Researcher: The target is a transcriptional regulator from Pseudomonadota: MAKSTINQAVRIFYDKAVLPDGGIVEMVIWQVPEPVPPTTHGLKYRLFYGKDGERIVGYDNERGKGDHRHFKSRETAYRFVSSEKLVADFLADVDKARGDA

The starting nanobody, numbered sequentially along its chain, is: QVQLVETGGGLVQPGGSLRLSCTASGFTSSFHDMYWVRQAPGKGLEWLSGISGYSGETSYARSVKGRFTISRDNAKNTLYLQMNSLQPDDTAVYFCVKRSLIRVDGKYIDYWGQGTQVTVSS

Modelled complex:
Amino acid sequence: MAKSTINQAVRIFYDKAVLPDGGIVEMVIWQVPEPVPPTTHGLKYRLFYGKDGERIVGYDNERGKGDHRHFKSRETAYRFVSSEKLVADFLADVDKARGDA
Amino acid sequence: QVQLVETGGGLVQPGGSLRLSCTASGFTSSFHDMYWVRQAPGKGLEWLSGISGYSGETSYARSVKGRFTISRDNAKNTLYLQMNSLQPDDTAVYFCVKRSLIRVDGKYIDYWGQGTQVTVSS
Repeated sequence: MAKSTINQAVRIFYDKAVLPDGGIVEMVIWQVPEPVPPTTHGLKYRLFYGKDGERIVGYDNERGKGDHRHFKSRETAYRFVSSEKLVADFLADVDKARGDA
Repeated sequence: QVQLVETGGGLVQPGGSLRLSCTASGFTSSFHDMYWVRQAPGKGLEWLSGISGYSGETSYARSVKGRFTISRDNAKNTLYLQMNSLQPDDTAVYFCVKRSLIRVDGKYIDYWGQGTQVTVSS
């Protein structure tokens, strides 16, 4: 009958805005039933800021490569602490990217 | 995507009470500040009450302080407004508002529900 609902991912955070200059900020965090290797925390996430078809800031662990951060032309590993710090770190990077422009 | 749905409006006699509910259809964390706002016929928007995301601190407009109580049940993703001692000039469409964490140039971006009608008349 129903799709399997046992051990399904649950979206625990979502926020999205289209900025006056046409930039897009979108944040989604899921609680998943099993940690996504190589991470040991139980979250899956994609936090995105982009403009004119380009990603400028990104935090994600969706591709099985662990927690990682994209800021302009740099990609680095990200040290995950909590969902609250993750969102705060991402938004700080968005502010920085917009201020530098 | 987050949708906000208000319920609990209706017709009530002066002096009566109503409890409004606002349920988020998508899951959101308690990080967000939330508000109740109303718009009386032919009038502008009036902020009524808010609850802070992290702290849970509440605030009220002078026009409703002592009569209205905001509360939130994070487990149910539901915001409430208990309205007591209602009077005819409380007649309005009441909106639930969720403030995005995203700010642009010091300005907030808000998500609005569709609103629920409250009518106070004898």

Modeller: Every structure and change in binding here is predicted rather than measured.

Researcher: The first trial changes the binder's Val104 to Met, in CDR3. If built, would it bind better than the starting design?

Modeller: Probably not; it is predicted to fall short. Val104 rests against the target's Pro20, in a loop. With methionine the binder has no reliable placement, so contacts cannot explain the loss. Valine stays.

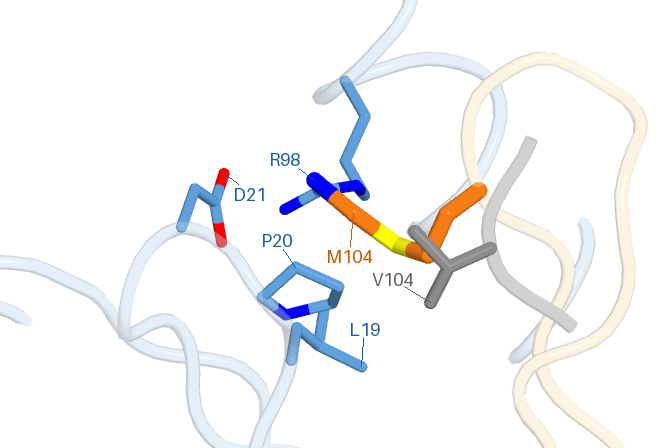
Val104 to Met, with the old side chain in gray, the new one in orange, and target residues Leu19, Pro20, Asp21 and Arg98 in blue. In every panel, a dashed line is a polar contact in that particular model; some don't hold up in repeat predictions, and the text doesn't count them.

Researcher: Does Ile102 to Ala, also in CDR3, improve binding?

Modeller: No, predicted binding gets worse. Ile102 lies across the target's strands, touching Asp15, Lys16, Ala17, Val25 and Met27. The variant's pose is uncertain, but alanine is probably too short to cover this partly hydrophobic patch.

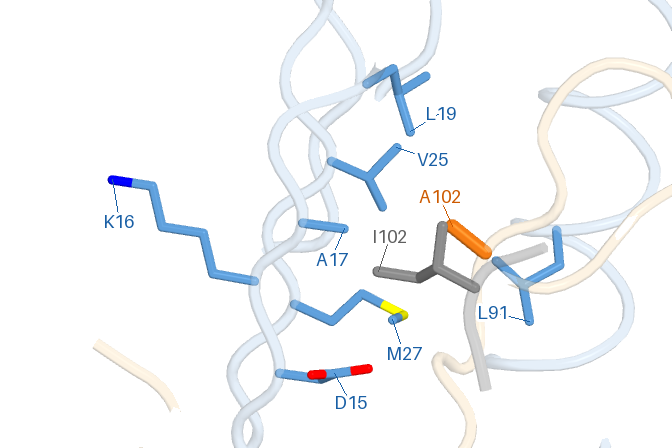
Ile102 to Ala, with target residues including Ala17, Val25 and Met27.

Researcher: Is Gly26 to Glu, in CDR1, an improvement or a regression?

Modeller: Neither; it is predicted to perform on par. Gly26 only grazes the target's Arg11, whereas glutamate forms a salt bridge with it. Another bridge appears between the binder's Asp105 and the target's Arg98. Such charge pairs may barely repay the cost of shedding water. The starting design remains the current lead.

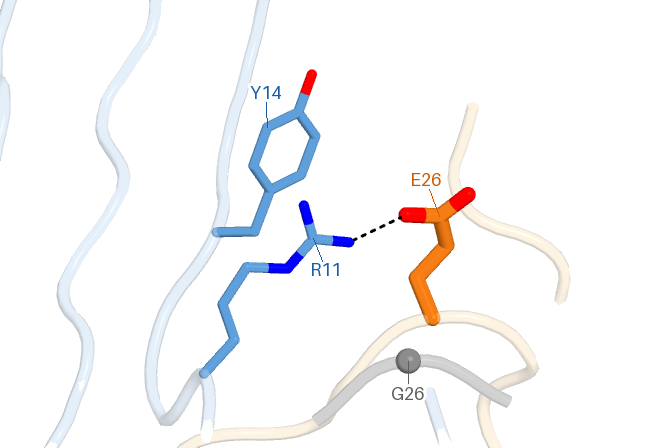
Gly26 to Glu, with target residues Arg11 and Tyr14.

Researcher: Does Phe31 to Arg, in CDR1, retain, exceed or fall short of the current lead's binding?

Modeller: It falls short in the prediction. Phe31 sits against the target's Phe13, on a strand, and Glu84, on a helix. Arginine could in principle pair with that glutamate, yet no convincing pose emerges. The site seems to prefer an aromatic ring.

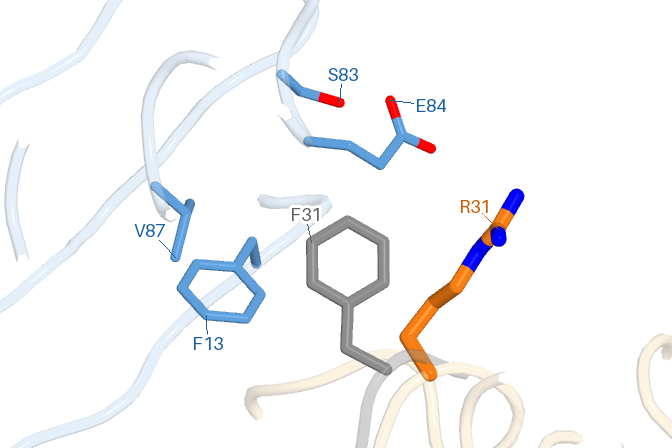
Phe31 to Arg, laid onto the earlier design's pose, with target residues Phe13, Ser83, Glu84 and Val87.

Researcher: Would a variant with Asp110 to Tyr, in CDR3, beat the current lead?

Modeller: Most likely, yes; it is predicted to bind better. Neither residue keeps a steady contact with the target, but the pose shifts. The binder's Thr28 now meets the target's Phe13 and hydrogen bonds to the backbone of its Tyr14. Meanwhile the binder's His32 leaves Phe13, and its Ser100 and Leu101 lose hydrogen bonds to the target's Asp15. The benefit looks indirect, with no clear cause in these contacts. Tyr110 is carried forward.

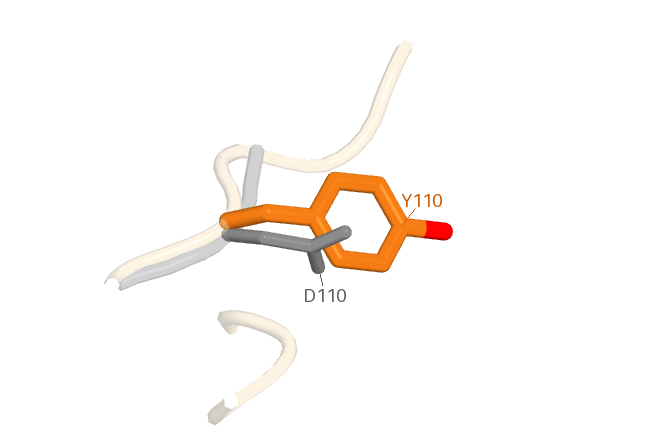
Asp110 to Tyr, with the old binder laid onto the new pose and no target residue close enough to draw.

Researcher: Does Ser30 to Arg, in CDR1, strengthen binding?

Modeller: No, it is expected to weaken it. Ser30 has no lasting target contact in the current lead, and the arginine variant cannot be placed with confidence. A long side chain may be hard to accommodate here, though the contacts do not show that.

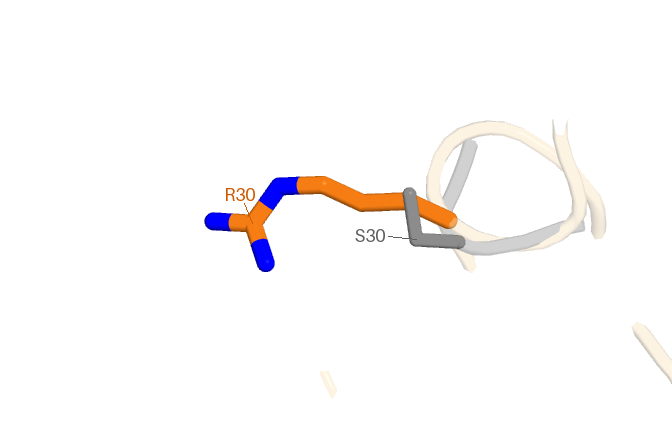
Ser30 to Arg, laid onto the earlier design's pose, with no target residue close enough to draw.

Researcher: Is His32 to Tyr, in CDR1, a step forward or back?

Modeller: A predicted step forward. His32 touches and hydrogen bonds to the target's Asp15. Tyrosine keeps a hydrogen bond there and also leans on the target's Phe13, so it plausibly suits both an acidic and an aromatic neighbor.

The pose shifts too. The binder's Thr28 trades its contacts with target Phe13 and Tyr14 for a hydrogen bond to the backbone of target Ile12. The binder's Ser30 gains a hydrogen bond to target Glu84, and its Phe31 reaches target Ile29. Tyr32 joins Tyr110 in the current lead.

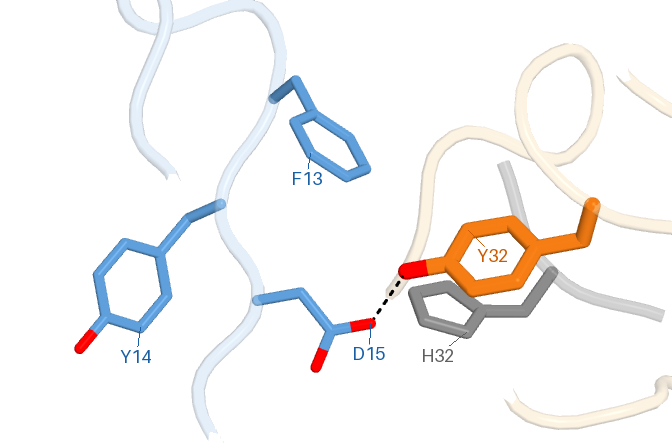
His32 to Tyr, with target residues Phe13, Tyr14 and Asp15.

Researcher: Does Glu57 to Asp, in CDR2, match, exceed or trail the current lead?

Modeller: It exceeds it in computed binding. The substitution shortens the side chain while keeping its negative charge. Neither version steadily touches the target, so the contacts leave the gain unexplained. Asp57 is kept.

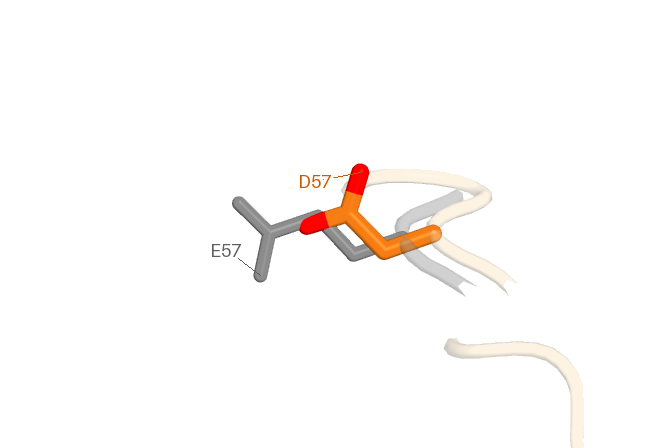
Glu57 to Asp, with no target residue close enough to draw.

Researcher: Suppose Tyr54 to Arg, in CDR2, were built. Would it outperform the current lead?

Modeller: Probably not; it is predicted to fall far short. Tyr54 lies along the target's helix at Lys85 and Ala88. Arginine keeps only Ala88, although the binder's Leu101 picks up the target's Met27. Losing the flat ring probably hurts, and a positive charge near Lys85 may add to the cost.

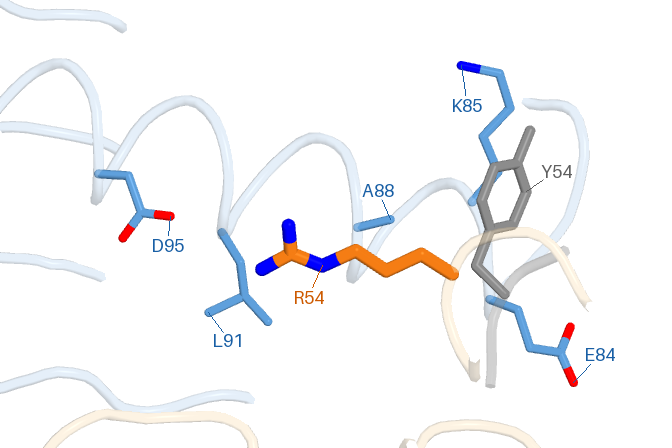
Tyr54 to Arg, with target residues including Glu84, Lys85 and Ala88.

Researcher: Does the binder's Tyr32 to Phe improve binding?

Modeller: No, modelled binding becomes far worse. Phenylalanine touches the target's Phe13 and Asp15 but lacks the hydroxyl to hydrogen bond with that aspartate. The pose shifts: the binder's Ser30 loses its bond to target Glu84, and its Phe31 exchanges target Ile29 and Ser83 for Ile12. Asp15 gains a salt bridge with the binder's Lys98 and a hydrogen bond with its Ser100, apparently without compensating. The hydroxyl seems to help hold CDR1 in position.

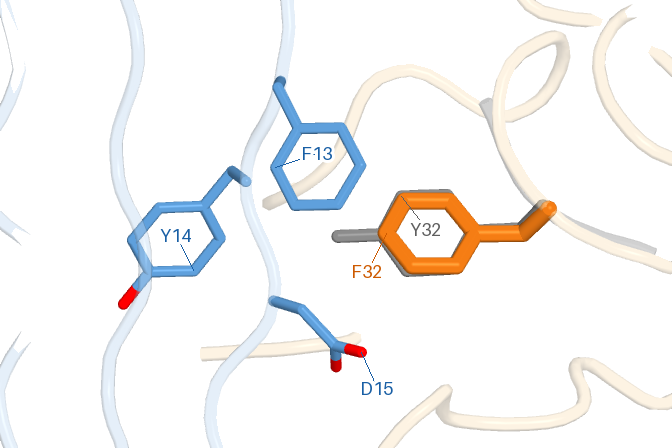
Tyr32 to Phe, with the old binder laid onto the new pose beside target residues Phe13, Tyr14 and Asp15.

Researcher: Is the binder's Tyr54 to Phe an improvement or a regression?

Modeller: A regression, by prediction. The ring still meets the target's Ala88 but touches Glu84 in place of Lys85, and the binder's Ser30 loses its hydrogen bond to Glu84. The loss is smaller than with arginine, suggesting that the ring does part of the work and the hydroxyl also contributes.

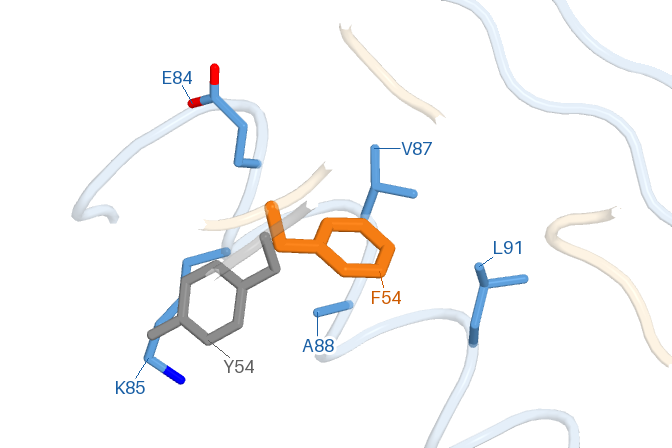
Tyr54 to Phe, with target residues including Glu84, Lys85 and Ala88.

Researcher: With Phe31 to Leu, does the binder retain, exceed or fall short of the current lead's binding?

Modeller: It is expected to fall far short. Phe31 now nestles between the target's strand residues Phe13 and Ile29 and its helix residues Ser83, Glu84 and Val87. Leucine yields no dependable pose. Since arginine also lost here, the likely need is a broad aromatic shape, which hydrophobicity alone does not supply.

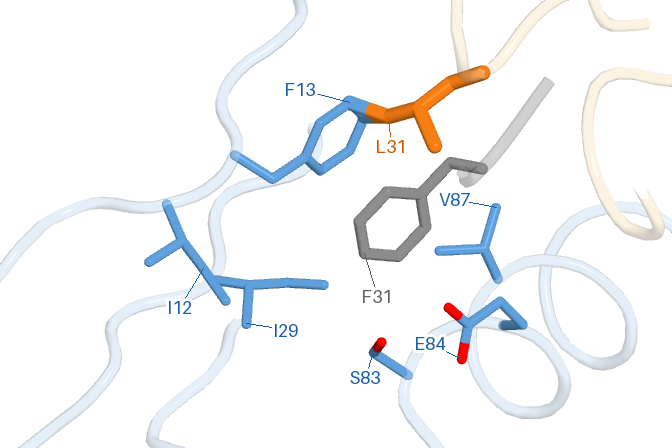
Phe31 to Leu, with target residues including Phe13, Ile29, Ser83, Glu84 and Val87.

Researcher: Would a binder carrying Tyr54 to Gln beat the current lead?

Modeller: Probably not; its predicted binding is far weaker. Tyrosine's packing against the target's Lys85 and Ala88 gives way to an unresolved pose. Glutamine can hydrogen bond but, like arginine, has no ring, which again points to the value of an aromatic face on this helix.

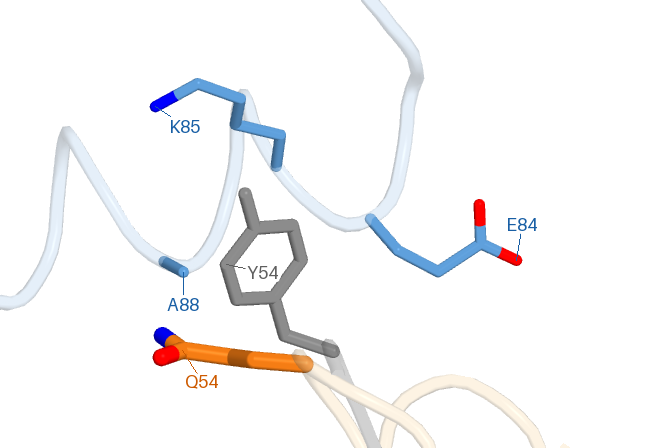
Tyr54 to Gln, laid onto the earlier design's pose, with target residues Glu84, Lys85 and Ala88.

Researcher: Does Ile102 to Glu, in CDR3, help binding?

Modeller: No, it makes computed binding far worse. Ile102 covers the target's Ala17, Val25 and Met27, and the variant finds no trustworthy placement. Burying a charge against those nonpolar residues would be costly. Together with the alanine trial, this suggests that both bulk and hydrophobicity matter.

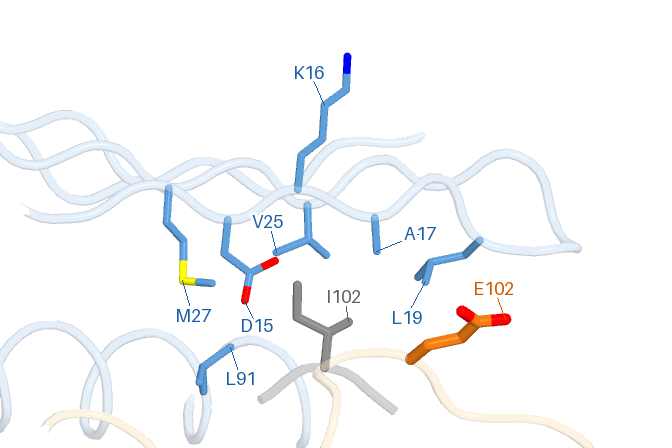
Ile102 to Glu, laid onto the earlier design's pose, with target residues including Asp15, Ala17, Val25 and Met27.

Researcher: Is the binder's Ser30 to Tyr a gain or a loss?

Modeller: A large predicted loss. Ser30 now hydrogen bonds to the target's Glu84, while with tyrosine it is unclear how the binder sits. Arginine lost before that bond appeared, so limited room may be the common cause.

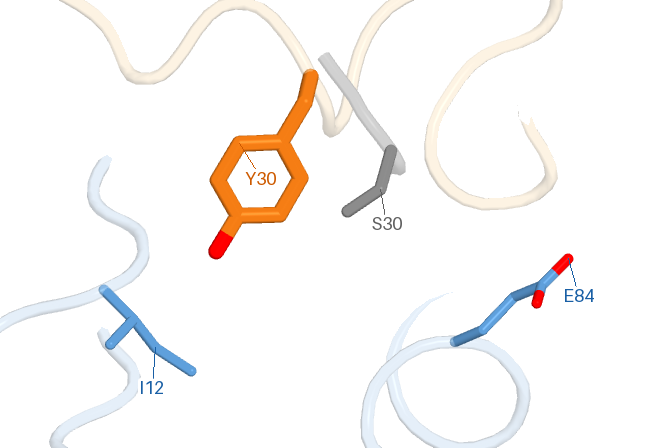
Ser30 to Tyr, with target residues Ile12 and Glu84.

Researcher: Made on the current lead, does Val104 to Met retain, exceed or fall short of its binding?

Modeller: It is predicted to exceed it, and Met104 is kept. Valine touches the target's Pro20, whereas the longer methionine settles against its Leu19, a suitable hydrophobic partner. The same substitution hurt the starting design. The intervening substitutions and pose shifts may have made Leu19 easier to reach, but no trial isolates which change matters.

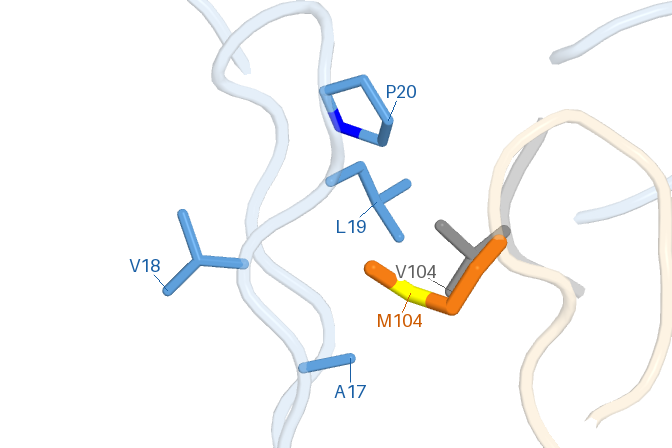
Val104 to Met, with target residues Ala17, Val18, Leu19 and Pro20.

Researcher: Which design is best overall?

Modeller: The one combining His32 to Tyr, Glu57 to Asp, Val104 to Met and Asp110 to Tyr: QVQLVETGGGLVQPGGSLRLSCTASGFTSSFYDMYWVRQAPGKGLEWLSGISGYSGDTSYARSVKGRFTISRDNAKNTLYLQMNSLQPDDTAVYFCVKRSLIRMDGKYIYYWGQGTQVTVSS

It is predicted to bind far better than the start, with moderate confidence in its modelled interface.

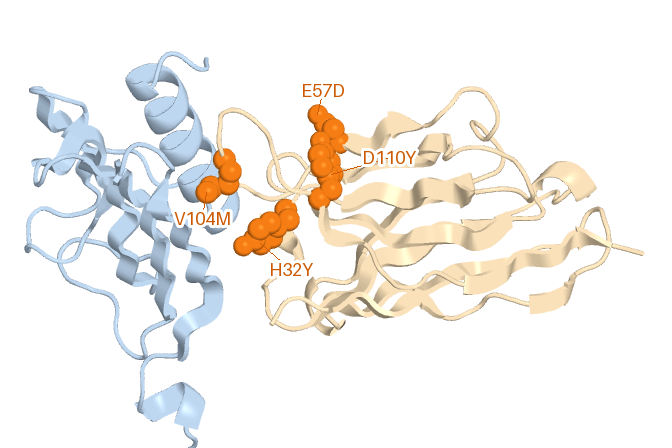
The whole final complex, with the target in pale blue, the binder in pale orange and the side chains that differ from the start as orange spheres.

Researcher: What does this target want from a binder?

Modeller: The predictions favor aromatic residues in CDR1 and CDR2: Phe31 between the target's strands and helix, Tyr32 with its ring on target Phe13 and its hydroxyl bonded to target Asp15, and Tyr54 along the helix at target Glu84, Lys85 and Ala88. Beside them, they favor a small polar residue at binder position 30, where serine bonds to Glu84.

In CDR3 they favor hydrophobic bulk, with Ile102 over target Ala17, Val25 and Met27 and, in this background, Met104 on target Leu19. The binder's Leu101 also contacts target Phe13, Met27 and Leu91, and its Arg103 forms a salt bridge with target Asp95, though neither is varied. Binder residues Asp57 and Tyr110 are favored without any steady target contact.

The predictions argue against replacing the rings at binder positions 31 and 54, removing the hydroxyls at 32 and 54, putting a bulky residue at 30, or making 102 small or acidic. An added salt bridge need not improve predicted binding, and a substitution's effect can reverse once the rest of the binder changes.